Mutations in a nanobody designed against a bacterial BrnT family toxin

Target, a BrnT family toxin: MIDLAKITGFEWDDGNARKNDKHGVSTAEAEQTFFNDPLLLVADVKHSKRELRFHALGKTDEGRLLHITFTLRNAGASIRVISARDMHRKERTFYEQTA

Starting nanobody (VHH), numbered sequentially along the chain: EVQLVESGGGLVKPGGSLRLSCAASGFTLVLFLMAWFRQAPGKEREFVSAIYVGGFTKYADSVKGRFTISRDNAKNSLYLQMNSLRAEDTAVYYCARSGGLSFDVGPEDFDYWGQGTLVTVSS

In silico complex, binder last:
Amino acid sequence: MIDLAKITGFEWDDGNARKNDKHGVSTAEAEQTFFNDPLLLVADVKHSKRELRFHALGKTDEGRLLHITFTLRNAGASIRVISARDMHRKERTFYEQTA
Amino acid sequence: EVQLVESGGGLVKPGGSLRLSCAASGFTLVLFLMAWFRQAPGKEREFVSAIYVGGFTKYADSVKGRFTISRDNAKNSLYLQMNSLRAEDTAVYYCARSGGLSFDVGPEDFDYWGQGTLVTVSS
Repeated sequence: MIDLAKITGFEWDDGNARKNDKHGVSTAEAEQTFFNDPLLLVADVKHSKRELRFHALGKTDEGRLLHITFTLRNAGASIRVISARDMHRKERTFYEQTA
Repeated sequence: EVQLVESGGGLVKPGGSLRLSCAASGFTLVLFLMAWFRQAPGKEREFVSAIYVGGFTKYADSVKGRFTISRDNAKNSLYLQMNSLRAEDTAVYYCARSGGLSFDVGPEDFDYWGQGTLVTVSS
């Protein structure tokens, strides 16, 4: 269950931190996105055979528009970011029109 | 097996209210993008309202300010509170769950549908 009020932390290790650094997205920017409105979330049912994944469209404190793929750990209390990147053009258009 | 069962439809006078319910089974409803659609006779199925994972809500312009979408994790149910009903709201209302990955709320973006519940607004 996703309840952002229940999130107490983020799970980072070398694997996911290095992957997101590759896209020029800092761990701070990725984390900020979860605390700025609006935040649009959907489930990834195709890749969720063992672990449910989610996709987020949101923005950093400075307004950078990010797409984030993530999962939940520690009984839903922690977010593990799988991938964070700038929104593609279609995602940005949708986000700006919906938000 | 995924199932969605709508209830709460009926006959109501213009200006009245109804609350629709959608009981979900086979999945945890709050983890998915959920929506209400409606279809009037002779018309295409149209978007009414959606609630995203995390709670963000979206409404069709024609229902904004009159309808409220909500959900209840404990009851695994989706709701639509319909106020200030008009004759143009007469339709079969459907609960739907997103097929995943899409943020769009067109009918083609939803893979699971209930059987529908009829709402008739008439004098």

All structures and binding outcomes here are computational predictions, and none has been measured.

Design 1. Mutating binder glycine 99 to aspartate and phenylalanine 103 to leucine, both in CDR3, gives a far poorer predicted binder than the starting template. Gly99 only grazes target Val45, whereas Phe103 sits in a largely hydrophobic pocket of target Leu40, Leu41, Val42, His55, Ala56, Leu57 and Phe94. The mutant cannot be placed reliably, so the effects of the added charge and the lost ring cannot be separated.

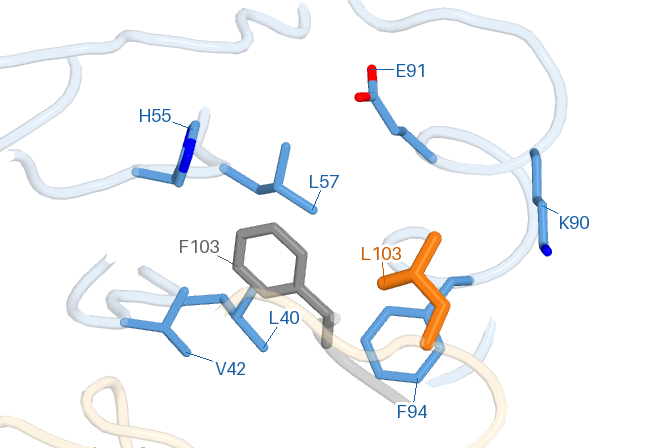
Phenylalanine 103 to leucine, with the old side chain gray, the new one orange and target residues, including Leu40, His55 and Phe94, blue. Throughout, dashed lines are the polar contacts of just the one model drawn; the text goes by what most predictions agree on, which may be fewer bonds.

Design 2. Changing serine 102 to isoleucine and phenylalanine 103 to tryptophan in CDR3 is expected to hurt binding. Either residue at 102 only brushes target Val42, and Trp103 meets the same pocket residues as Phe103. The contacts do not explain the loss, though the larger ring may fit less comfortably.

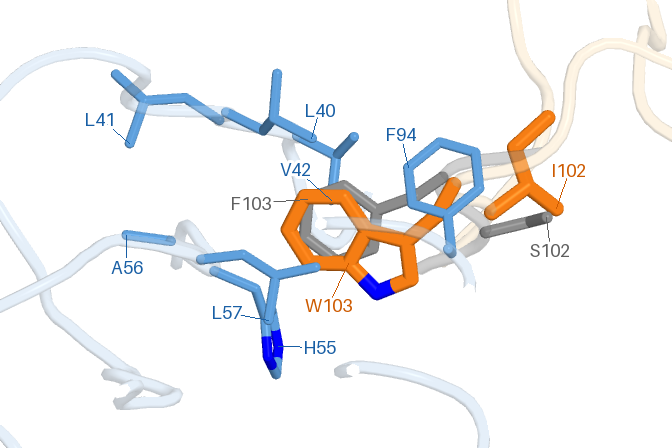
Serine 102 to isoleucine and phenylalanine 103 to tryptophan, near target Val42, His55 and Phe94.

Design 3. With leucine 31 to tyrosine in CDR1 and valine 53 to alanine in CDR2, predicted binding is much weaker. In the template, Leu31 touches target Met1 and Leu52, while Val53 lies against target Ile2, Leu41, Val42 and Phe54 and shares a backbone hydrogen bond with Leu41. No dependable complex emerges for the mutant. Alanine would cover less of this nonpolar surface, but either mutation could be responsible.

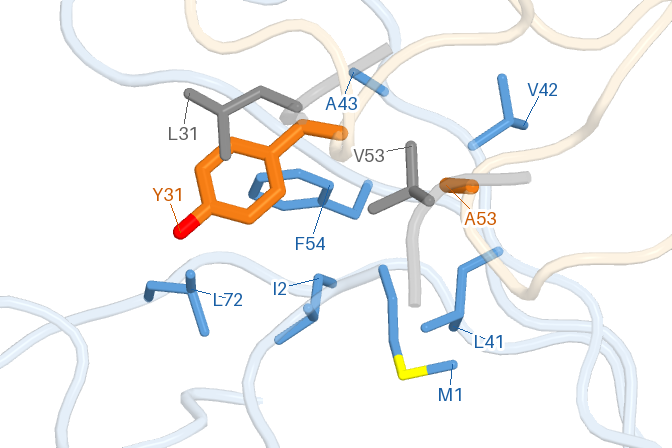
Leucine 31 to tyrosine and valine 53 to alanine, near target Met1, Ile2, Leu41 and Val42.

Design 4. Phenylalanine 32 to leucine in CDR1, with lysine 58 to leucine in CDR2, makes a better predicted binder, which becomes the template. Leu32 keeps the contact with target Val45 but not Ala43, and Leu58 rests against target Thr98, to which lysine was hydrogen bonded. Binder Tyr52 gains target Leu40 and Phe94, while binder Val53 loses target Ile2. Better nonpolar packing around CDR2 may account for the gain, although neither mutation is isolated.

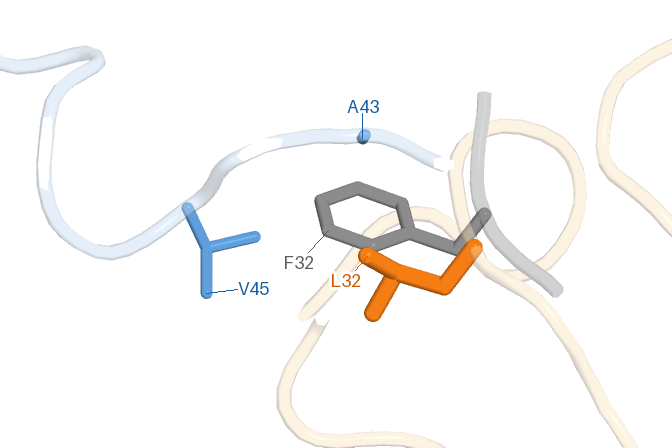
Phenylalanine 32 to leucine, beside target Ala43 and Val45.

Design 5. Predicted binding is stronger when CDR3 is mutated from leucine 101 to asparagine, and this design becomes the template. Leu101 has no consistent target contact in design 4. Asn101 lies against target Asp44, forms a backbone-to-backbone hydrogen bond with target Ala43 and bonds to the backbone of target Val45. A short polar side chain appears to suit the available peptide groups of this target segment.

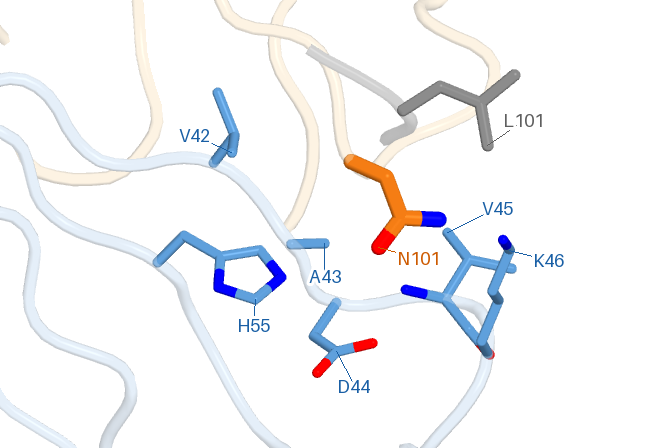
Leucine 101 to asparagine, beside target Ala43, Asp44 and Val45.

Design 6. Mutating binder asparagine 101 to phenylalanine weakens predicted binding. The ring touches target Asp44 and His55, but the hydrogen bonds to target Ala43 and Val45 are gone. Phenylalanine has no side-chain donor or acceptor, and its extra surface apparently does not repay that loss.

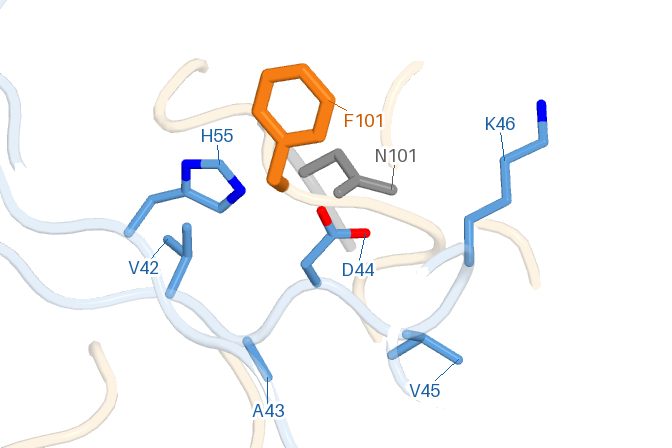
Asparagine 101 to phenylalanine, with target Ala43, Asp44, Val45 and His55.

Design 7. Glycine 54 to isoleucine in CDR2 and asparagine 101 to arginine in CDR3 are together expected to hurt greatly. Gly54 hardly reaches target Ile2 and Leu41, whereas Ile54 contacts both, along with Leu39. Arg101 forms a salt bridge with target Asp44 and touches target His47 and His55. However, both Asn101 hydrogen bonds disappear and binder Val53 leaves target Phe54, suggesting that the new contacts displace more useful ones.

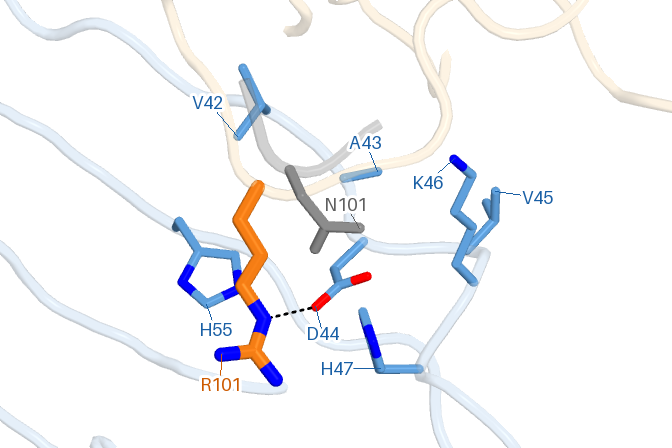
Asparagine 101 to arginine, with target Asp44, His47 and His55.

Design 8. A far poorer predicted binder results from asparagine 101 to tyrosine and phenylalanine 103 to isoleucine in CDR3. Tyr101 leaves the target's Ala43 to Val45 segment for His55, His67 and a hydrogen bond to Glu91. Ile103 loses most of the pocket, touching target Lys90, Glu91 and Phe94. The loop seems to rearrange, and new backbone bonds from binder Gly99 to target Val45 and Lys46 do not compensate.

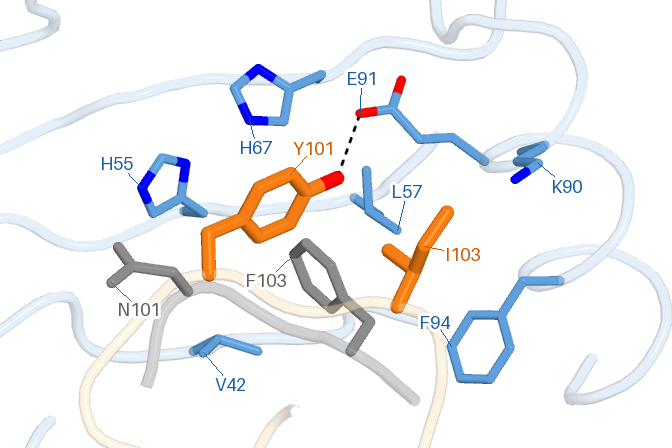
Asparagine 101 to tyrosine and phenylalanine 103 to isoleucine, near target His55, His67, Glu91 and Phe94.

Design 9. Predicted binding is essentially unchanged by phenylalanine 56 to tryptophan in CDR2 with glycine 99 to isoleucine in CDR3, and the template is kept. Trp56 retains target Pro38 and Leu40 and exchanges Thr98 for Asp37, while binder position 99 still only grazes target Val45. The surface facing position 56 seems to accept either aromatic ring.

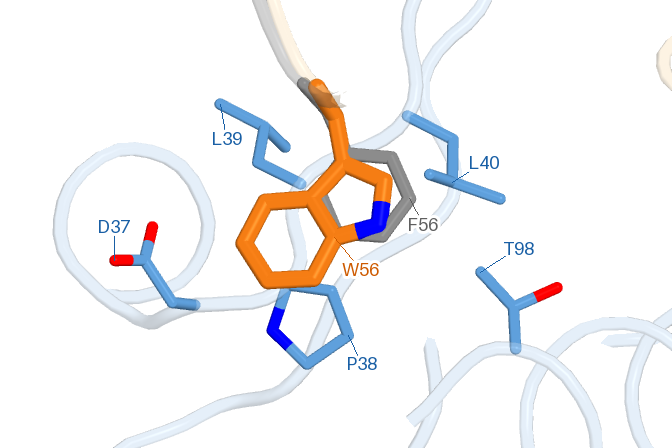
Phenylalanine 56 to tryptophan, with target Asp37, Pro38, Leu40 and Thr98.

Design 10. Two CDR2 mutations, tyrosine 52 to phenylalanine and phenylalanine 56 to arginine, make predicted binding much weaker. Phe52 keeps target Val42 but trades Leu40 for Phe94, and Arg56 keeps target Pro38 and Leu40 but loses Thr98. Binder Asn101 also loses both hydrogen bonds. A charge may be unwelcome on this nonpolar patch, though the missing tyrosine hydroxyl could also matter.

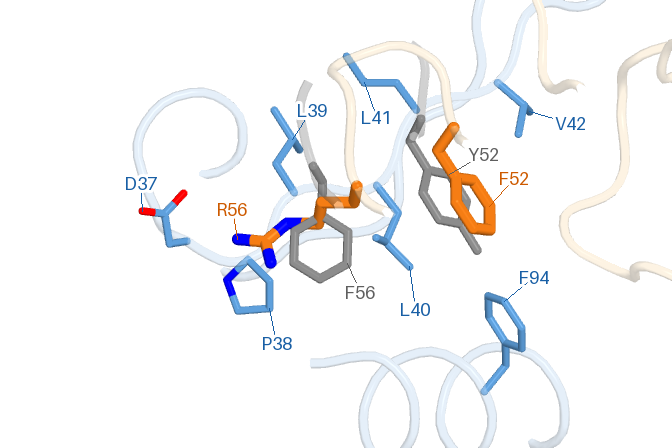
Tyrosine 52 to phenylalanine and phenylalanine 56 to arginine, near target Pro38, Leu40, Val42 and Phe94.

Design 11. Combining phenylalanine 56 to leucine in CDR2 with serine 102 to tryptophan in CDR3 is expected to hurt severely. Ser102 only brushes target Val42, but Trp102 takes the pocket that binder Phe103 fills in the template, and the nanobody shifts. Leu56 leaves target Pro38 and Leu40, touching Gln97 and Thr98. Binder Tyr52 loses target Leu40 and Val42, and binder Val53 its backbone bond, although CDR1 gains contacts. Competition for the pocket may pull CDR2 out of place.

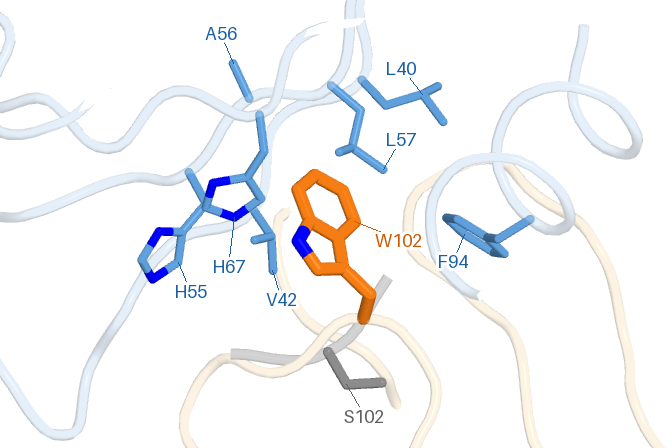
Serine 102 to tryptophan, among target Leu40, Val42, His55, Leu57 and Phe94.

Design 12. On its own, glycine 99 to isoleucine in CDR3 is expected neither to help nor to hurt, and it is not retained. Like glycine, isoleucine scarcely reaches target Val45, so the added hydrophobic bulk probably finds little to cover.

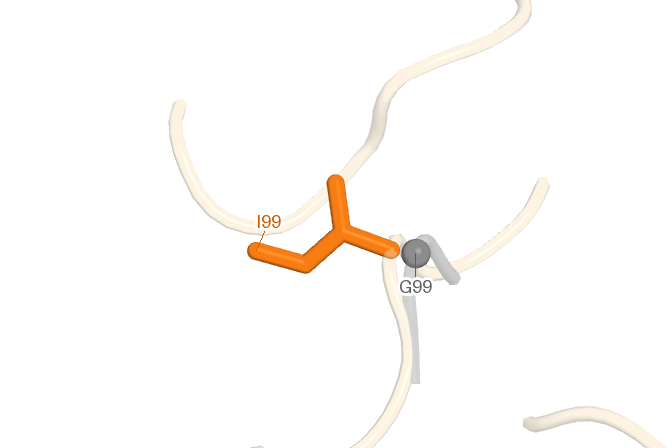
Glycine 99 to isoleucine, with no target residue near enough to show.

Design 13. Mutating tyrosine 52 to lysine in CDR2 yields a much poorer predicted binder. Tyr52 lies over target Leu40 and Val42, whereas the mutant has no reliable placement. A flexible, charged chain is presumably a poor substitute for a ring against these nonpolar side chains.

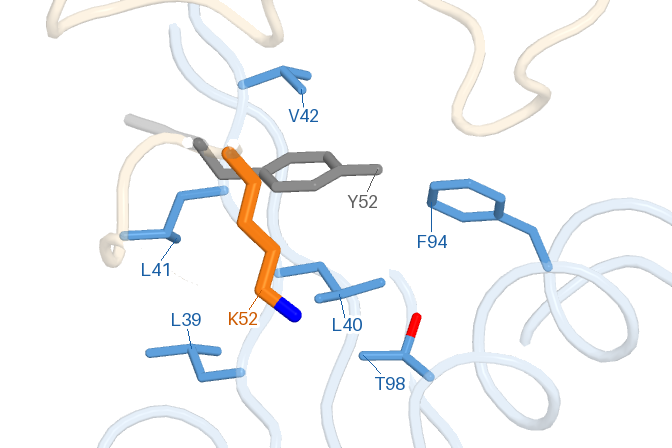
Tyrosine 52 to lysine, near target Leu40, Val42 and Phe94.

Design 14. Predicted binding is far weaker with phenylalanine 103 to leucine as the only binder mutation. Leu103 stays in the pocket but no longer reaches target Ala56 or Phe94, and binder Asn101 loses both hydrogen bonds. Binder Leu58 and Val105 pick up target Phe94 without making good the loss. The phenyl ring may both fill the pocket and hold CDR3 in position.

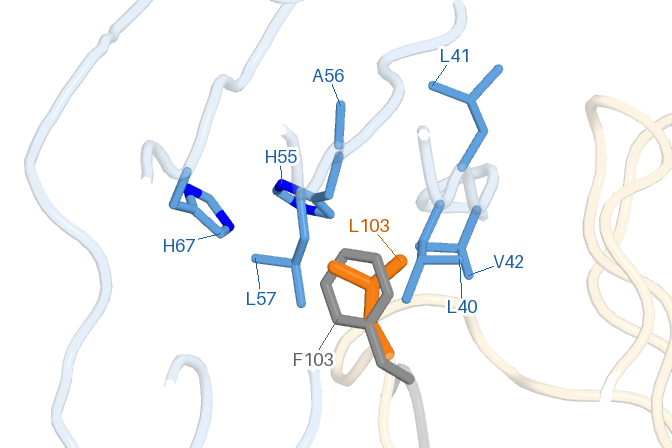
Phenylalanine 103 to leucine, among target Leu40, Val42, His55, Ala56 and Leu57.

Design 15. Leucine 31 to tyrosine in CDR1, paired with phenylalanine 103 to methionine in CDR3, is expected to hurt greatly. Tyr31 exchanges target Phe54 for Met1 and Leu52 and hydrogen bonds to the Met1 backbone. Met103 reaches the same pocket residues as phenylalanine, yet binder Asn101 again loses both hydrogen bonds. Flexible methionine may brace the loop less well, although the tyrosine could also contribute.

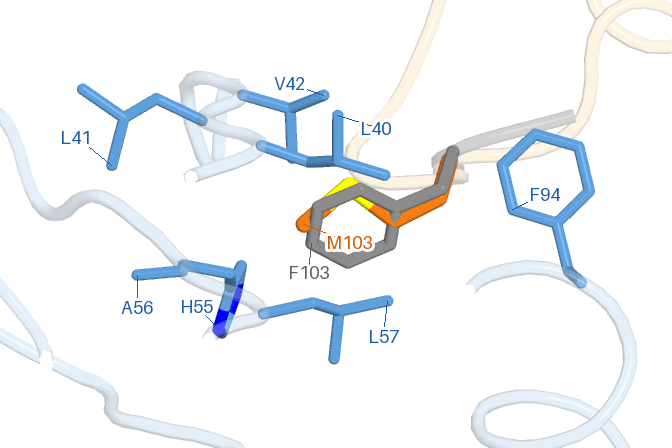
Phenylalanine 103 to methionine, among target Leu40, Val42, His55, Leu57 and Phe94.

Design 16. Changing glycine 99 to arginine in CDR3 leaves predicted binding about the same, so the template stands. Contact with target Val45 remains marginal, suggesting that the long, charged side chain stays largely outside the interface.

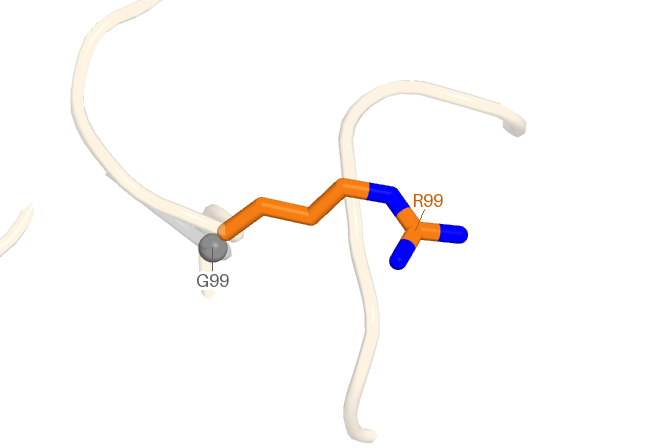
Glycine 99 to arginine, with no target residue close enough to appear.

The best design overall is design 5, which carries phenylalanine 32 to leucine, lysine 58 to leucine and leucine 101 to asparagine. It is a far better predicted binder than the starting nanobody, and its interface is modelled with confidence.

Final nanobody: EVQLVESGGGLVKPGGSLRLSCAASGFTLVLLLMAWFRQAPGKEREFVSAIYVGGFTLYADSVKGRFTISRDNAKNSLYLQMNSLRAEDTAVYYCARSGGNSFDVGPEDFDYWGQGTLVTVSS

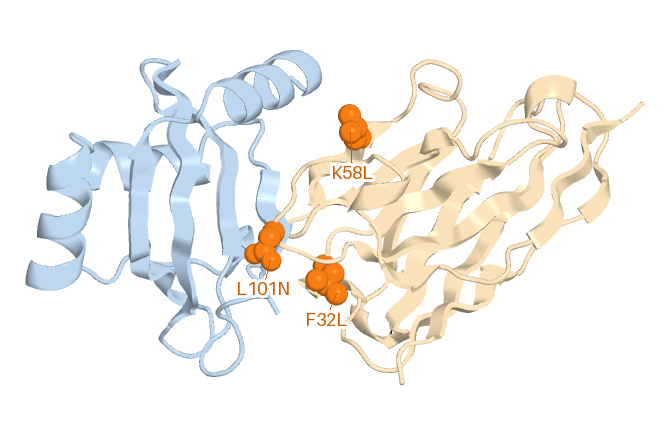
The final complex, with the target pale blue, the binder pale orange and side chains that differ from the start as orange spheres.

The predictions favor a binder that covers the hydrophobic surface around target Leu40 to Val42 and hydrogen bonds to the adjoining backbone. In CDR3, they favor phenylalanine at 103, in the pocket that extends to target Leu57 and Phe94, and a short polar asparagine at 101, bonded to target Ala43 and Val45. In CDR2, they favor tyrosine at 52, valine at 53 with its backbone bond to target Leu41, and an aromatic ring at 56, although the evidence for 53 and 56 comes from paired mutations. Leucines at binder positions 32 and 58 are expected to help as a pair, while position 99 accepts isoleucine or arginine without benefit.

The binder residues to avoid are lysine at 52, phenylalanine at 101 and leucine at 103. Paired mutations also argue, less directly, against other replacements at 103, large side chains at 54, 101 and 102, tyrosine at 31 and arginine at 56. Added contacts are not expected to help when they come at the cost of the backbone hydrogen bonds made by binder positions 53 and 101.